Biochemist: A tyrosine on one of the target's strands lies against a whole run of aromatic binder residues. The target is a RimJ/RimL family protein N-acetyltransferase from Alphaproteobacteria, and the design is a 75-residue minibinder.

Target: MDYSFETDRLTVTHWRADLADPEARRALELTLPGILAPETTAFLPPHMQLGAAAEAATWIDARAAESDVCLVKTHDDMLLGLLILFVADEDERMVVRIGYLLDQAQWGKGYASELLAGLVDWCRGQVQSGGKPMELIGGVEADNGASIRVLEKAGFALEGDTSTDTNRYYHLQVE

Starting binder: GRPPFYFVFYVPLNGRRGLIPSNDIYRRLDELGEDLDEEEILRRLRRFLRERGATEEEAERIAREFLEAWRRRNR

Here is the predicted structure of the unmutated complex.
């Protein structure tokens, strides 16, 4: 599963090839600190935060060991952020928990909605090609109306059984 | 306030056999508050993580990392 796709403005590629190429890896190490600026990452878990630019290589290795990560770029190769997927291969379906971060300078431009729609379209293509059914999950805080709207625009629906007073879990079945 | 475009991120536990939302850990710290000393906060947070599938080593590491980050956010 490579989770690689294009949208009207975005090229999304799994970073595996970038990490295997020493020149591309080094370029990513130089670019990531700007994406992982404190204003972008303040509310993320500590391990998603970068203490110093020199720690970029270690940060990359840790994320690669823990998740599937895609680079989110413009078509002219400007890095905007990361799509971060926690994938579980269950008996009846793949369960994909979606995380992402975008450089704060890129907020308010519809990129999050476009990214999520592109991911959904890619997942549909995979299942249509004979892949295992997929369940996509986006979690949001209950008062985060902007993120809820992004999920709803992409076709996700609130799942009451798993939701709490503070966290709401939106699900999309791809069958 | 929170960023306008933020999904809940997960902390993997026990070799990805468990996942805990990071905001649940931060929320637990908010509930414990600043009235307890650090040792007591860490003890309660480690218990919270262990109940959710963390190994002892993970619980100790994650509790310390989140307490430090939480204190930075609240200064």

How do they fit together?

Structural biologist: All the structures and effects here come from computation, not experiment. That tyrosine is the target's Tyr100, met by Phe5, Phe7 and Phe9 of the binder's N-terminal loop. The binder's helices cover the target loop from Phe43 to Pro46 and a polar patch around Glu141 and Asn167.

Biochemist: Is Y10R/R27H harmful or helpful to the complex?

Structural biologist: Neither; it is predicted to be roughly neutral. Tyr10, on the binder's first strand, lies against target Phe86, Arg97 and Tyr169, whereas arginine keeps only Arg97, a like charge. In the first helix, His27 still touches target Thr166 but lacks Arg27's hydrogen bonds to it and Asn167. New contacts from the binder's loop may compensate. The starting design remains the incumbent.

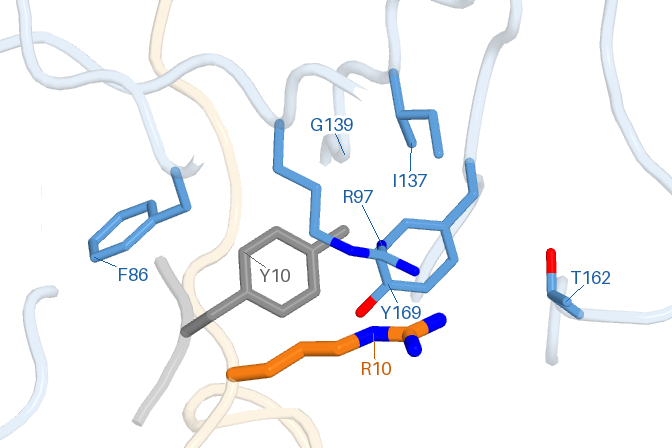
Y10R beside target Phe86, Arg97 and Tyr169, with the old side chain gray, the new one orange and target residues blue. The close-ups each come from a single predicted structure, whose polar contacts are dashed; the text counts only contacts that most of the models share.

Biochemist: Does P3T/R16T make it bind better?

Structural biologist: No, predicted binding stays about the same. Both are binder loop positions. Pro3 rests against target Phe43 and Trp107, while threonine only grazes Trp107. Thr16 stays against target Glu66 but loses Arg16's hydrogen bonds to the backbone there and at Ala65. Those contacts seem dispensable, but neither mutation is kept.

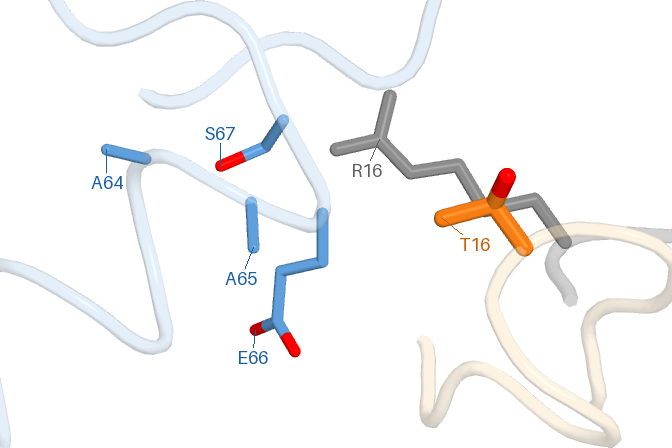
R16T beside target Ala65 and Glu66.

Biochemist: What is the expected effect of F5Y?

Structural biologist: Essentially none is expected. This loop residue keeps its backbone hydrogen bond to target Tyr100, and its ring trades target Ala112, Ala146 and Val150 for Tyr100, Leu101 and Trp107. It looks like an even exchange, and the incumbent stays.

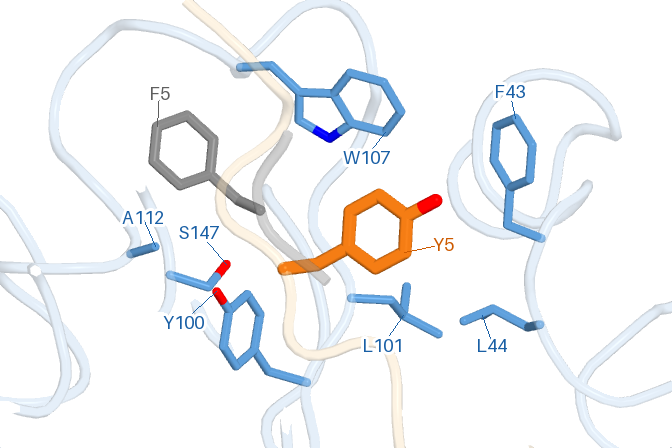
F5Y among target Tyr100, Leu101, Trp107 and Ala112.

Biochemist: After V8F, does the binder bind more or less avidly?

Structural biologist: Much more avidly, the prediction says. Val8, in the binder's loop, touches target Gly139 and Val140 and shares a main-chain hydrogen bond with Gly139. Phenylalanine preserves all that and also reaches target Glu141, Asn167 and Tyr169, probably covering surface that valine is too short to bury. This variant becomes the incumbent.

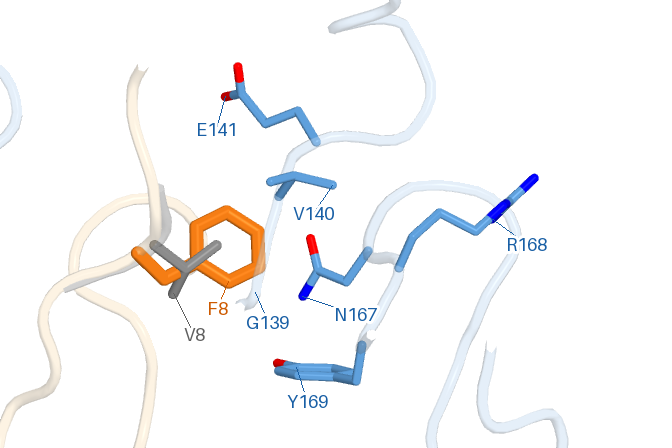
V8F beside target Gly139, Val140, Glu141, Asn167 and Tyr169.

Biochemist: Does Y10L/S22D harm or help the complex?

Structural biologist: It is predicted to do great harm. In the incumbent, Tyr10 leans on target Arg97 and Tyr169, while Ser22, in the first helix, touches target Pro45 and hydrogen-bonds to the backbone of Phe43. The variant cannot be placed reliably on the target, so there are no new contacts to interpret or to divide the blame. It is dropped.

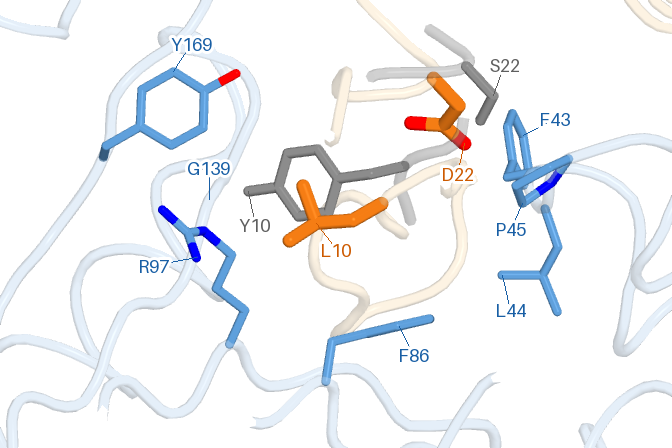
Y10L/S22D with target Phe43, Pro45, Arg97 and Tyr169.

Biochemist: Does Y10H improve binding?

Structural biologist: No, modelled binding is far worse. Histidine touches target Tyr169 and even hydrogen-bonds to it, but no longer reaches Arg97. The binder's neighbouring Phe9 also loses target Tyr100. The smaller ring apparently cannot span this surface, so Tyr10 stays.

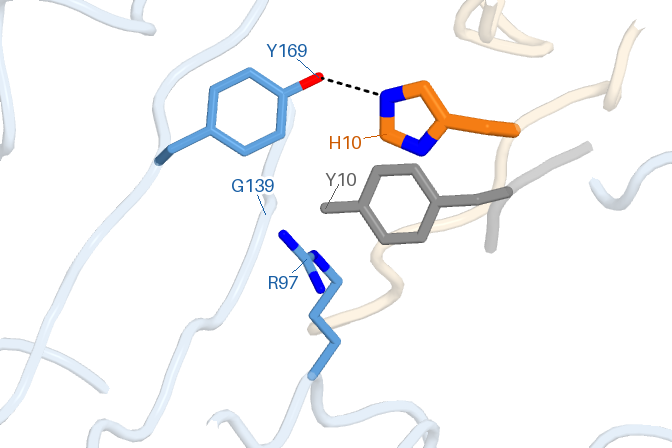
Y10H beside target Arg97 and Tyr169.

Biochemist: What should I expect from R73K?

Structural biologist: No real effect on binding is expected. Arg73, in the binder's third helix, meets target Ala42 and Phe43. Lysine keeps the charge and the Ala42 contact, which suggests that touching Phe43 from here adds little. The incumbent is unchanged.

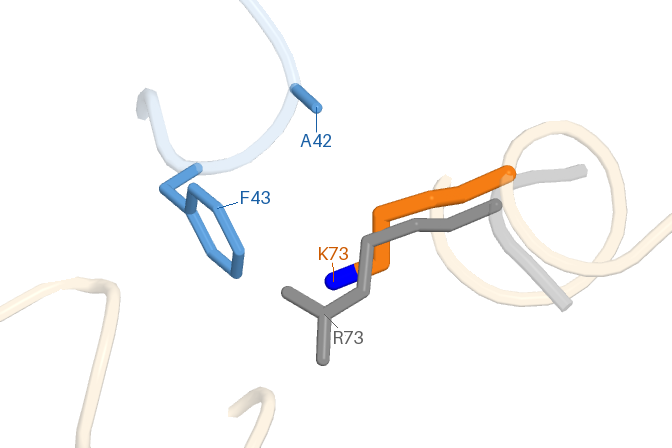
R73K beside target Ala42 and Phe43.

Biochemist: With F5Y/S22A, is binding more or less avid?

Structural biologist: More avid, as modelled. Binder residue 5 loses its backbone hydrogen bond to target Tyr100, but as tyrosine it adds Trp107 and Gly108 while still touching Tyr100, Ala112, Ala146 and Val150. Binder Ala22 stays against target Pro45 without serine's bond to the Phe43 backbone. F5Y alone is neutral in the starting design and S22A has no separate variant, so the credit belongs to the pair. Both join V8F in the new incumbent.

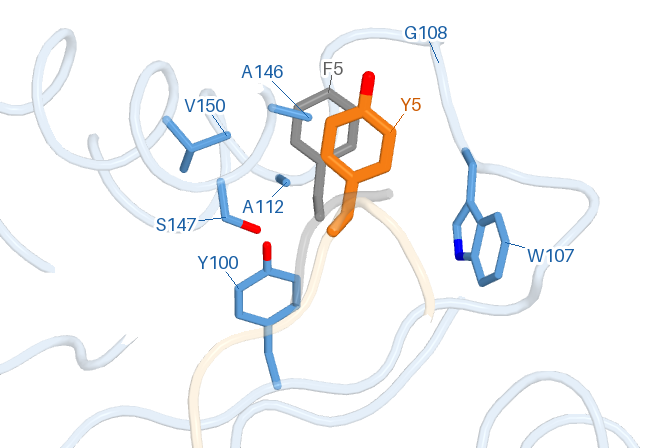
F5Y among target Tyr100, Trp107, Gly108, Ala112, Ala146 and Val150.

Biochemist: Is Y10A harmful or helpful?

Structural biologist: Very harmful, by prediction. A methyl group replaces the ring that lies against target Arg97 and Tyr169. No trustworthy bound arrangement emerges, so it is only an inference that the binder's strand loses its support. The incumbent stands.

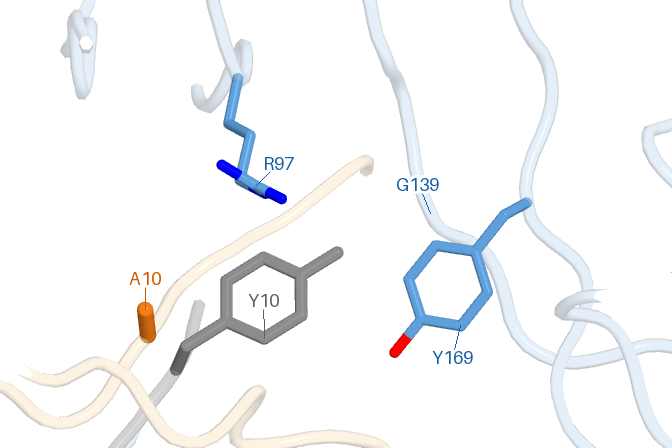
Y10A with target Arg97, Gly139 and Tyr169.

Biochemist: Does F66I make the binder hold on better?

Structural biologist: No, it is predicted to bind worse. Phe66, in the binder's third helix, covers target Pro45 and Pro46, whereas isoleucine touches His47 instead. Aromatic faces stack well against proline rings, and a branched aliphatic chain is probably a poor substitute. Phe66 is retained.

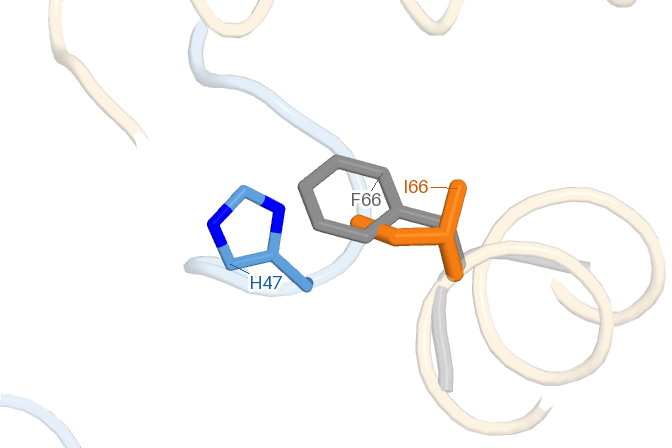
F66I near target His47, with the old binder laid onto the new pose.

Biochemist: What is F8W expected to do to binding?

Structural biologist: It is expected to diminish it sharply. Tryptophan still touches target Gly139 and Val140 and picks up Gly99, but loses Glu141, Asn167, Tyr169 and the main-chain hydrogen bond to Gly139. The indole seems too bulky to sit where the phenyl ring does, so the binder keeps Phe8.

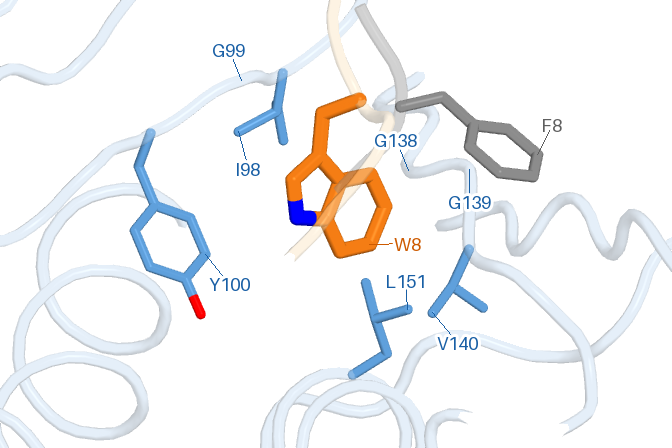
F8W beside target Gly99, Gly139 and Val140.

Biochemist: After Y26R, does it bind more or less avidly?

Structural biologist: Far less avidly, it seems from the model. Tyr26, in the binder's first helix, rests on target Phe43 and hydrogen-bonds to Gln49 and the Leu44 backbone. Arginine bonds to the backbone of Phe43 and Leu44, but gives up the ring packing and Gln49. Backbone bonds alone apparently cannot replace those, and the mutation is discarded.

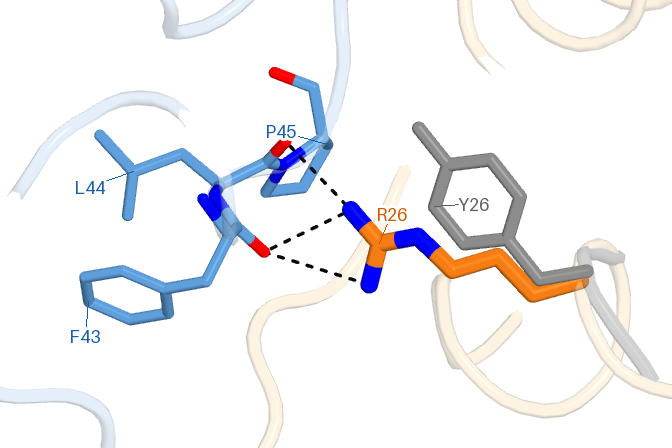
Y26R beside target Phe43, Leu44 and Pro45, with the old binder laid onto the new pose.

Biochemist: Is Y6E/F7L harmful or helpful to the complex?

Structural biologist: Neither; it computes as roughly neutral. In the binder's loop, Glu6 loses tyrosine's contacts with target Phe43 and Leu44, though its backbone bonds to Asn144 and Ser147. Binder Leu7 keeps target Ile98, Tyr100 and Leu151 but not Leu116, Val140 or Ser147. The contacts don't explain why such losses cost so little. The incumbent stays.

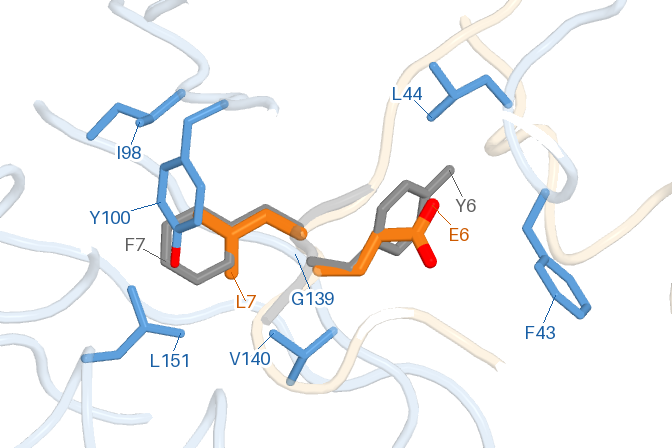
Y6E/F7L among target Phe43, Leu44, Ile98, Tyr100 and Leu151.

Biochemist: Does N23K give better binding?

Structural biologist: No, predicted binding is much worse. Asn23, in the binder's first helix, sits against target Glu141 and hydrogen-bonds to it. Lysine might seem a natural partner for glutamate, yet it bonds to target Asn167 instead. Length and geometry probably matter more than charge here, and Asn23 is kept.

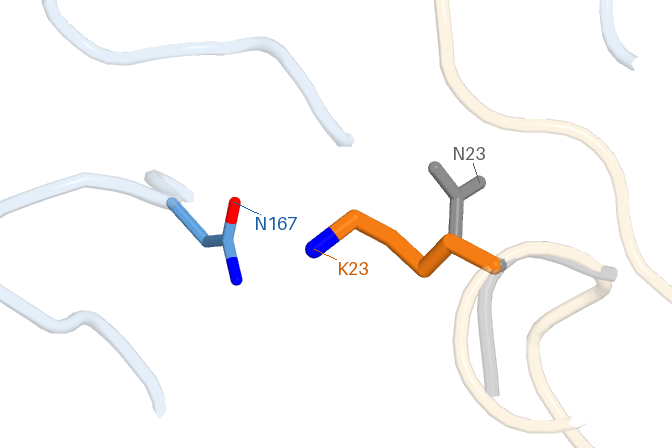
N23K near target Asn167, with the old binder laid onto the new pose.

Biochemist: What is the expected effect of R27N?

Structural biologist: It is expected to diminish binding greatly. The incumbent's Arg27 forms a salt bridge with target Glu141 and a hydrogen bond to Asn167, and asparagine keeps only the latter. Binder Tyr26 also loses target Phe43 and Gln49. The starting design lacks that salt bridge, which may be why it tolerates R27H alongside Y10R. Arg27 stays.

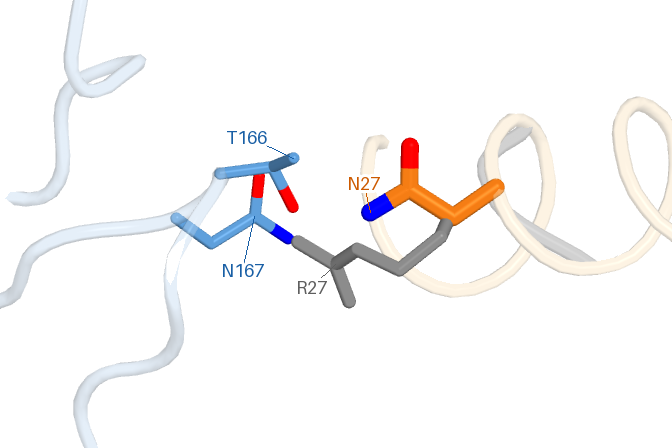
R27N beside target Thr166 and Asn167, with the old binder laid onto the new pose.

Biochemist: After F8N/F66Y, is binding more or less avid?

Structural biologist: Far less avid, in the prediction. Binder Asn8 retains target Gly139 and Val140, main-chain bond included, and hydrogen-bonds to Asn167, but no longer covers Glu141 or Tyr169. Binder Tyr66 meets target Pro45 and Pro46 as phenylalanine does, while binder Arg2 loses its salt bridge to Glu141. I suspect the missing ring at position 8, though neither mutation is isolated. Neither is carried forward.

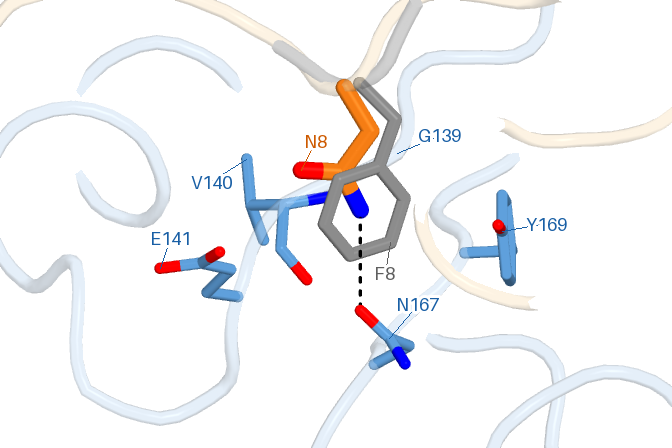
F8N beside target Gly139, Val140, Glu141, Asn167 and Tyr169.

Biochemist: Which design is best overall?

Structural biologist: The incumbent carrying F5Y/V8F/S22A. It is predicted to bind far better than the starting design, and its interface is modelled with confidence.

Final binder: GRPPYYFFFYVPLNGRRGLIPANDIYRRLDELGEDLDEEEILRRLRRFLRERGATEEEAERIAREFLEAWRRRNR

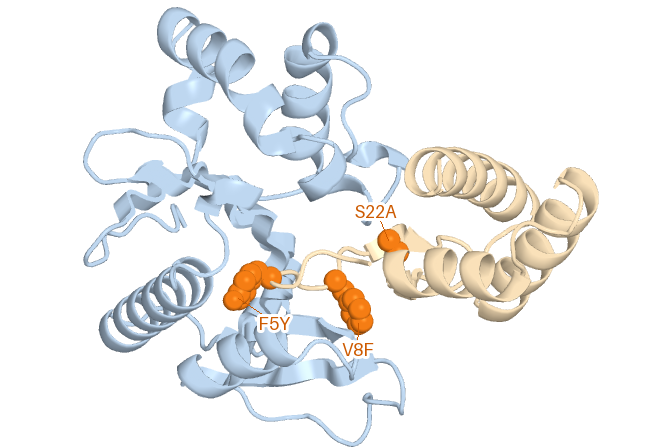
The whole final complex, with the target pale blue, the binder pale orange and the side chains of F5Y/V8F/S22A as orange spheres.

Biochemist: So what does this target want from a binder?

Structural biologist: The predictions favor an aromatic loop laid along the target's strands around Tyr100 and Gly139. The clearest preference is phenylalanine at binder position 8, which reaches target Glu141 and Tyr169 while keeping the main-chain bond to Gly139; valine looks too small and tryptophan too large. Binder Phe9 is widely engaged but untested. Position 10 seems to need a side chain long enough to reach target Arg97, as tyrosine does.

On the binder's helices, they favor Tyr26 and Phe66 against the target loop holding Phe43 and the prolines, and Asn23 with Arg27 facing target Glu141 and Asn167. Binder Tyr5 and Ala22 are favored as a pair, while positions 3, 6, 7, 16 and 73 tolerate the substitutions tried.

They argue against histidine or alanine at binder position 10, lysine at 23, arginine at 26, asparagine at 27 and isoleucine at 66. In these models, a new hydrogen bond does not make up for lost ring contacts at positions 8, 10 or 26.